# Mutating a minibinder against ribonuclease VapC

The target was ribonuclease VapC from an Elusimicrobiota bacterium.

Target sequence: MSQILVDTSAWVEMFRKKDSPEVQKLGEWMRAGLVCVSGLILAEILSGAKSPKEYIRLEDSFSAFYYLQDPPSLWQRVARYRFRLAKRGFQASIADLIVATTASYHRRHLFTLDHAFRDIAKVIPLKLLELARH

Starting binder: MEFLFDDEEDEEKYIKYLKKKLKKIKESFDPESEDDHDELEQLFLDVLDEYEETGDEEAKELAKKVLKALKEYIPDAKENLGAIIEEHKDVLN

Structure prediction before any mutation:
Amino acid sequence: MSQILVDTSAWVEMFRKKDSPEVQKLGEWMRAGLVCVSGLILAEILSGAKSPKEYIRLEDSFSAFYYLQDPPSLWQRVARYRFRLAKRGFQASIADLIVATTASYHRRHLFTLDHAFRDIAKVIPLKLLELARH
Amino acid sequence: MEFLFDDEEDEEKYIKYLKKKLKKIKESFDPESEDDHDELEQLFLDVLDEYEETGDEEAKELAKKVLKALKEYIPDAKENLGAIIEEHKDVLN
């Protein structure tokens, strides 16, 4: 199974200790060493720390994940994807597009709780992880 | 390295450029290269965009050829592109 990029929405649910199938599955992937991170996601997670001590703890914890480098020409790719989405009547934040572009370029699965990525996947070659409905 | 548009009419024919790009990608495709995978996928999107803008049947036929190459060279192409293929199924059949 290829490595899984987990976006900020899923991490926030994990930090809130939600008892959900999504959080349980993320825990399984973390223990199996399947999770990777990217620059934007790391920046969002670390900047959410409430103290310098928490910041250092989070940084140390996240250093264990495989780090995906930004794709070459990231900004041009993001701009082109946003243009394509807009032509189809879809809106996507630059932040979501950075995440989607990074997962797409490295051909990683994207795990997210944000439904906006379903529309993004209609325009960007993107492997979304889907959990079975329960 | 050299840009081979020999006259101005040929420089204006974007579909010829896209066809040449497919040929070049196929000649040197490296299955271990993330760049090569991405380049072929981006070509597919470029050709689909061209068909949507122009209605040119050459672009439609090229889209089918690029999809065939994607399936041949990229084992997980259907998973990567499934939503995109479904969005354009009338073009791609």

All structures and effects on binding described here were computed from models of the complex, not measured.

1. H37E/E79S/L81N reduced predicted binding. In the parent, binder H37 hydrogen-bonded to the target's R107, E79 hydrogen-bonded to its H109 and lay against K127, and L81 rested on its P125. The mutant could not be placed reliably on the target. Shortening E79 and making L81 polar may both have cost contacts, and the starting design remained the parent.

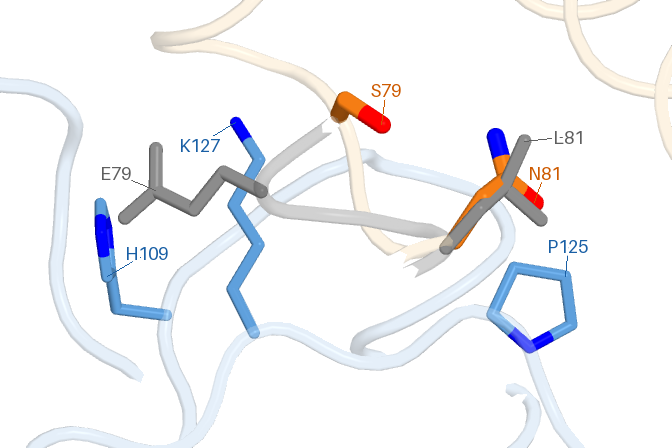
E79S and L81N overlaid on the parent's pose near target H109, P125 and K127, with old side chains gray, new ones orange and target residues blue. Each close-up shows one of several predicted models, with close polar atoms joined by dashes; a bond that most other predictions lack is treated as absent in the text.

2. With D38N/D46P/D76Y, predicted binding fell sharply and no dependable complex emerged. Each of these binder aspartates had formed salt bridges with the target: D38 with R77, D46 with R80 and R84, and D76 with R107 and K127. Removing that much negative charge opposite a basic surface was probably costly, and a proline at 46 could also have distorted helix 2.

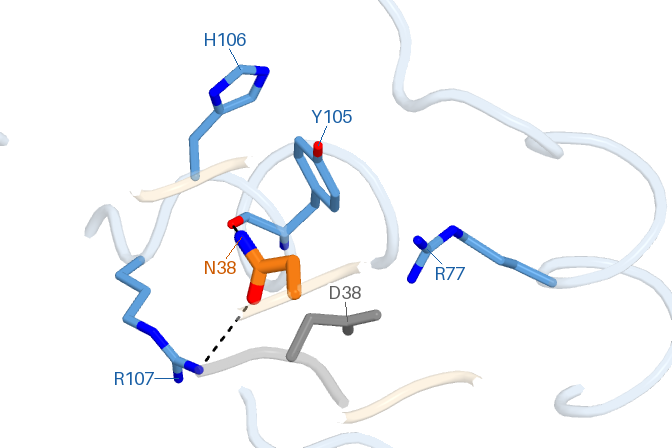
D38N with target R77, Y105, H106 and R107.

3. E34L/K78E left predicted binding essentially unchanged, so it was not kept. Binder E34, in helix 2, had lain against the target's Y105 and H106 and hydrogen-bonded to the histidine. Leucine gave up that bond and settled against Y105 and R107, while binder E41 gained a salt bridge to R107. These changes may have roughly cancelled. Binder position 78 made no lasting target contact with either side chain.

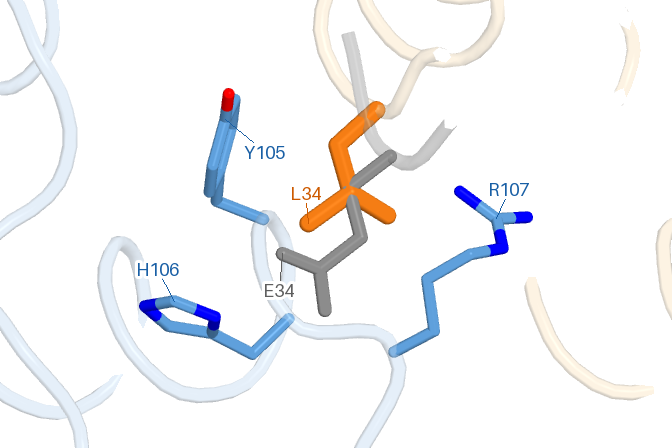
E34L with target Y105, H106 and R107.

4. Predicted binding was greatly reduced by Q42A/I74V/E79Q, which left the binding mode uncertain. Binder Q42 had hydrogen-bonded to the target's Y81 and R84, something an alanine side chain cannot do. Glutamine at 79 kept glutamate's size but dropped its charge beside target H109 and K127. Both seem likelier causes than the change at loop residue I74, which had only grazed target R107.

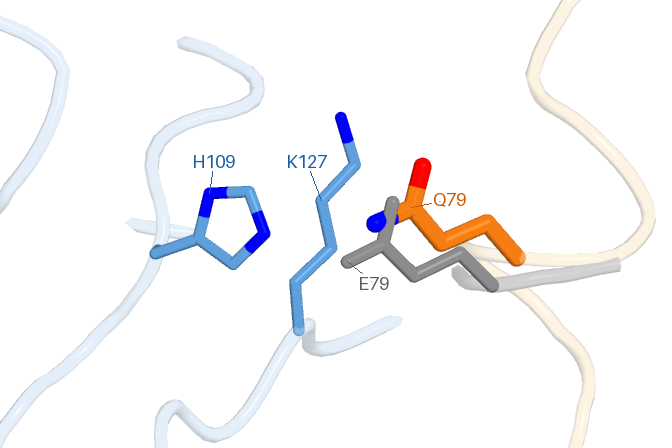
E79Q with target H109 and K127.

5. L45Y/E87D also caused a large drop in predicted binding, with no convincing placement of the binder. Its L45 had fitted against the target's R84 and P125, where a tyrosine ring may have been too bulky. In helix 4, binder E87 had lain along target K122, which the shorter aspartate might reach less well.

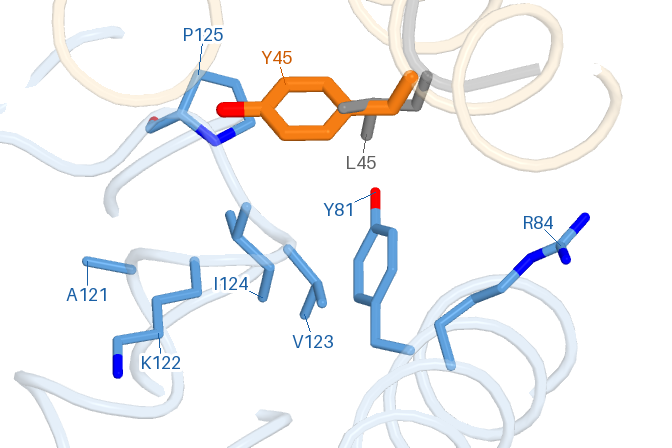
L45Y with target Y81, R84 and A121 through P125.

6. For D38G/A83K, predicted binding was much reduced and the docking was unreliable. Glycine removed the side chain with which binder D38 had paired with target R77 and leaned on Y105, and it tends to loosen a helix. Binder A83 had sat against the target's A121 and K122, so lysine there plausibly brought both crowding and charge repulsion.

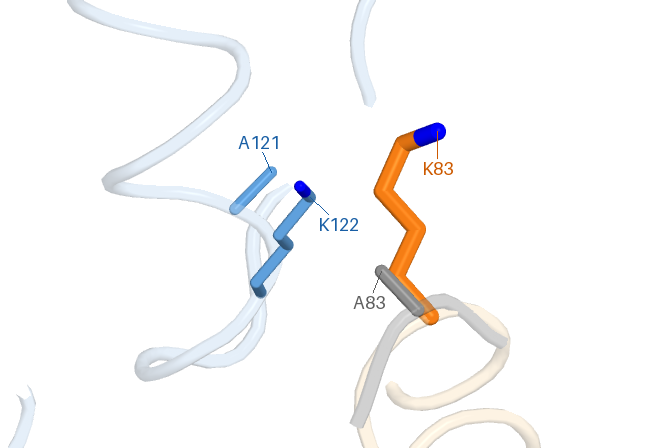
A83K with target A121 and K122.

7. E34L/N80V greatly improved predicted binding and became the new parent. Binder L34 lay against the target's Y105, H106 and R107, and the salt bridge from binder E41 to R107 reappeared. In helix 4, V80 kept the asparagine's contacts with target P125 and K127, along with its main-chain hydrogen bond to L126. Valine probably suited the proline ring and the aliphatic stem of the lysine better than an amide did. Since E34L had brought no gain in mutant 3, N80V was the likelier source, although it was never tested alone.

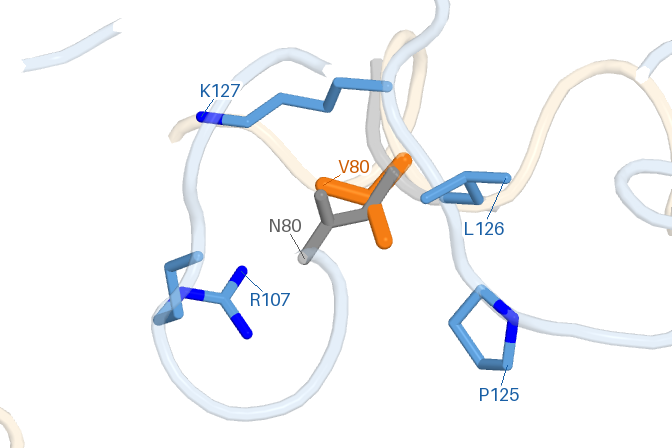
N80V with target R107, P125, L126 and K127.

8. E52K/D76H/A83V cut predicted binding severely, and no well-defined complex was obtained. Binder E52 had formed a salt bridge with target R88, and D76 one with target R107. The first charge was now reversed and the second removed. Valine also added branching where binder A83 approached the target's A121 and K122, possibly more than that spot could accommodate.

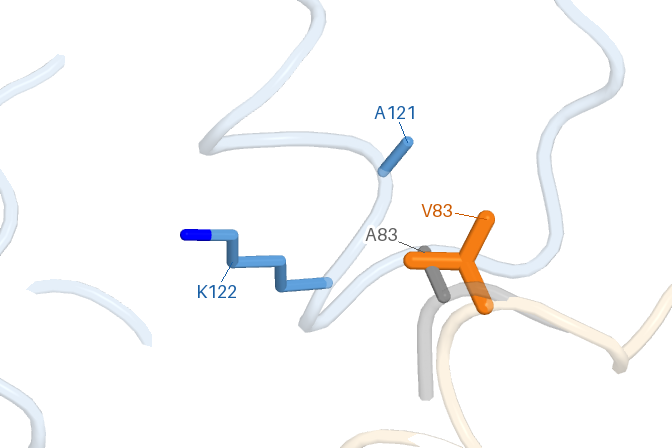
A83V with target A121 and K122.

9. Predicted binding was reduced with D49E/H88D. The longer binder E49 kept the salt bridge to target R84 and added one to R80. Binder D88 formed a salt bridge with target R88, replacing the histidine's hydrogen bond and packing, while binder E87 lost its own bridge to that arginine. The acids may have competed for one partner, but the contacts do not clearly explain the decline.

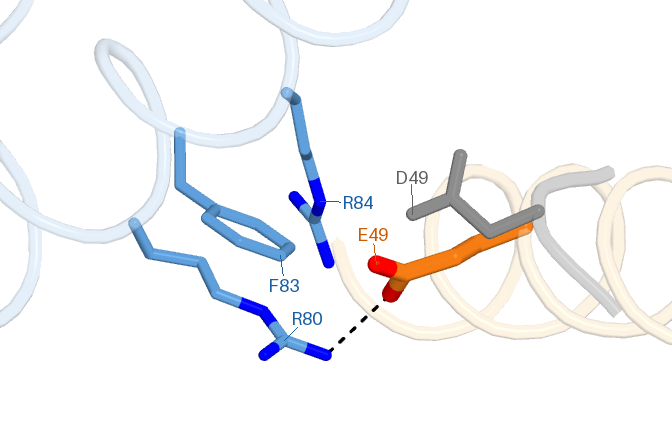
D49E with target R80, F83 and R84.

10. D49E/I84T brought a steep reduction in predicted binding. Binder I84 had nestled against the target's K122, V123, I124 and P125. Threonine exchanged that packing for hydrogen bonds to the backbone of A121 and K122, probably a poor return for the lost hydrophobic surface. Binder E49 this time hardly reached target R84, so both helices had lost contacts.

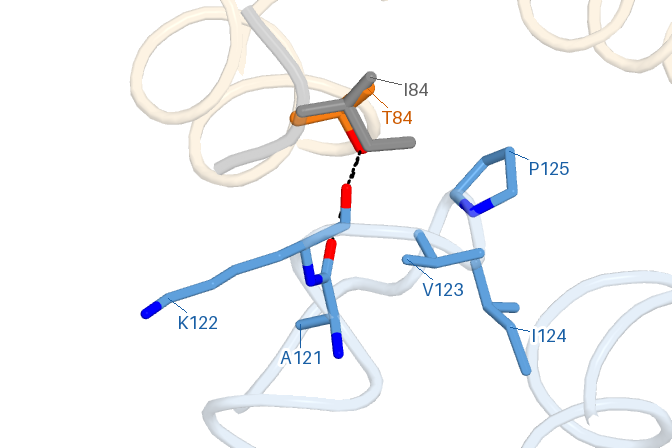
I84T with target A121, K122, V123, I124 and P125.

11. With D38F/E79H, predicted binding was far lower and the binder's position could not be established. Phenylalanine might have packed on target Y105 as binder D38 had, but it could not replace the salt bridge to R77. Histidine at 79 removed another negative charge, beside target H109 and K127. Rings seemed poor substitutes for this pair of acids.

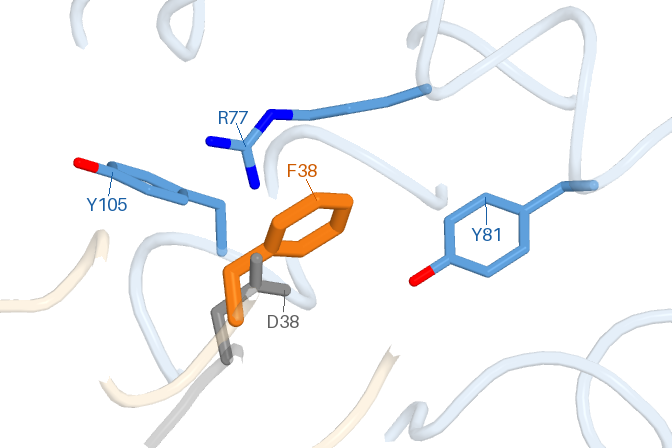
D38F with target R77, Y81 and Y105.

12. E53R/E79G/V80K strongly reduced predicted binding and yielded no trustworthy complex. Binder E53 had only brushed target K87 in this parent, but E79 had hydrogen-bonded to target H109, and V80 had rested on P125 and K127. The mutant lost the glutamate side chains and brought positive charges toward the target's lysines, so repulsion was a likely contributor.

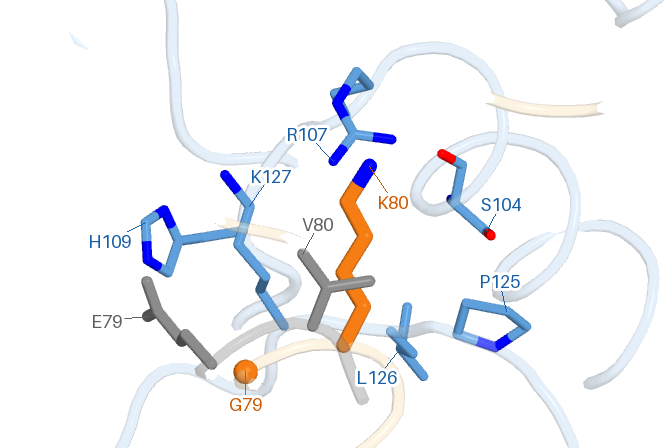
V80K and E79G overlaid on the parent's pose near target S104, R107, H109, P125, L126 and K127.

13. M1A/H37N/E87Q lowered predicted binding. Binder N37 still touched target R107 but lacked the histidine's hydrogen bond. Binder Q87 stayed against target K122 while losing the glutamate's salt bridge to R88 and its contact with F90. A new bridge from binder D49 to target R88 apparently did not compensate. The binder's first residue had no persistent target contact before or after.

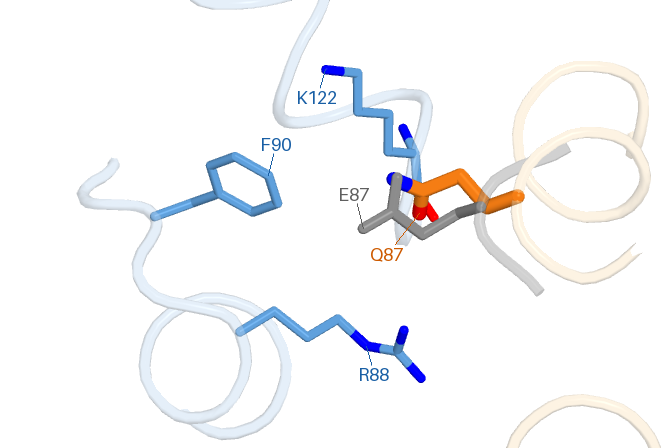
E87Q with target R88, F90 and K122.

14. Predicted binding dropped a long way with E41F/E79M/E87M, and the model found no reliable docking. Among the parent's glutamates, E41 had paired with target R107, E79 had hydrogen-bonded to target H109, and E87 had paired with target R88. Each also packed against the target, which hydrophobic replacements might have mimicked, but these could supply neither the charge nor the polar bonds.

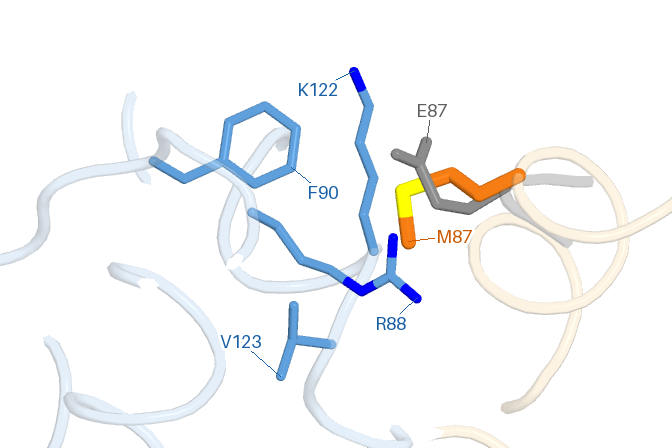
E87M overlaid on the parent's pose near target R88, F90, K122 and V123.

15. L70A/Y73F/V80F improved predicted binding and was carried forward as the parent. Binder F80 retained the valine's contacts with target P125 and K127 and the main-chain bond to L126, while extending its packing to R107, R108, H109 and L126. Binder D35 and D49 gained salt bridges to target R77 and R88, respectively, whereas binder L34 and H37 lost contact with R107. The ring's broader footprint is the most plausible explanation. Binder positions 70 and 73, in helix 3, made no steady contact with the target, though they could have acted through the fold.

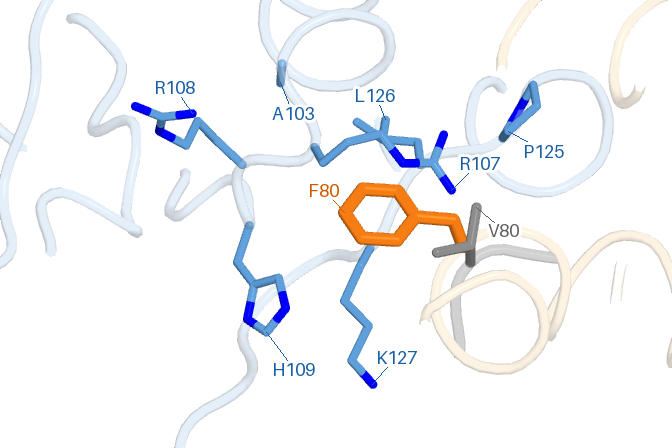
V80F with target A103, R107, R108, H109, P125, L126 and K127.

16. Q42V/D76E/I84T reduced predicted binding substantially. Binder V42 lost the glutamine's hydrogen bonds to target Y81 and R84 and only skimmed that surface. Binder E76, despite keeping the charge, no longer formed the salt bridge to target R107. As in mutant 10, binder T84 hydrogen-bonded to the backbone of target K122 in place of the isoleucine's packing. Any of these losses could have contributed.

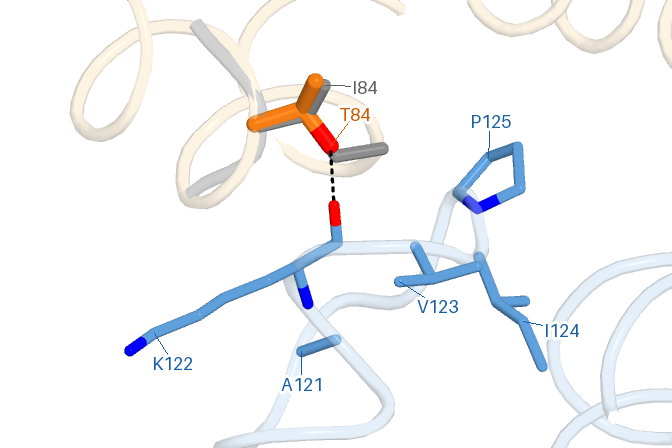
I84T with target A121, K122, V123, I124 and P125.

17. With E41A/F80S, predicted binding was reduced. Binder A41 lost the salt bridge to target R107 and scarcely met P125. Binder S80 kept the main-chain bond to target L126 and still touched P125 and K127, but the ring's wider packing was gone, as was the bridge from binder D49 to target R88. Binder L34 and H37 returned to target R107, and binder D76 to K127, apparently without making up the difference.

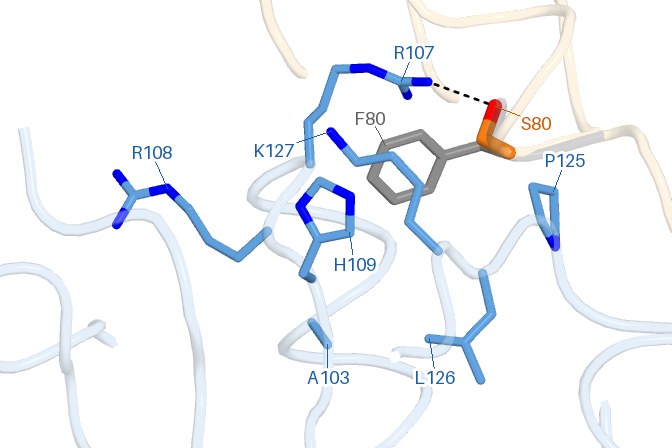
F80S with target A103, R107, R108, H109, P125, L126 and K127.

The best design was mutant 15, which differed from the start by E34L/L70A/Y73F/N80F. Its predicted binding was greatly improved over the starting design, and its interface was modelled with confidence.

Final binder: MEFLFDDEEDEEKYIKYLKKKLKKIKESFDPESLDDHDELEQLFLDVLDEYEETGDEEAKELAKKVLKAAKEFIPDAKEFLGAIIEEHKDVLN

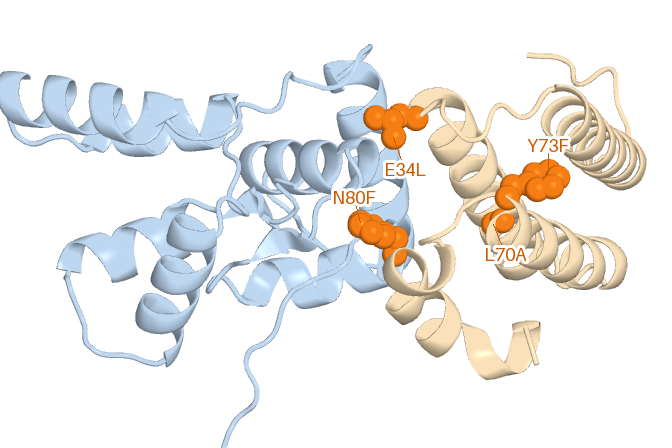
The final complex, with the target pale blue, the binder pale orange and side chains that differ from the start as orange spheres.

Because mutations came in groups, most preferences at single positions are inferences. The predictions favored a hydrophobic center, carried by binder helices 2 and 4, around the target's K122 to K127 segment. Binder position 80 did best with a nonpolar side chain: valine or, in the best design, phenylalanine, spanning target P125 to K127 and R107 to H109. I84, L45 and L81 also met target P125, while the small A83 sat beside target A121.

Around this center, the predictions favored acidic and polar side chains of the right length. Binder D35 and D38 paired with target R77, E41 and D76 with R107, D46 and D49 with R84, D49 also with R88, and E53 with K87. Binder Q42 hydrogen-bonded to target Y81 and R84, E79 to H109, and H88 to R88, while E87 lay along K122. Binder position 34, beside target Y105, accepted either glutamate or leucine.

The predictions argued against removing or reversing the interface acids, adding positive charge opposite the target's basic residues, enlarging binder positions 45 or 83, and putting polar side chains at 81 or 84. Even swaps between aspartate and glutamate appeared only in mutants with reduced predicted binding, suggesting that reach mattered as well as charge.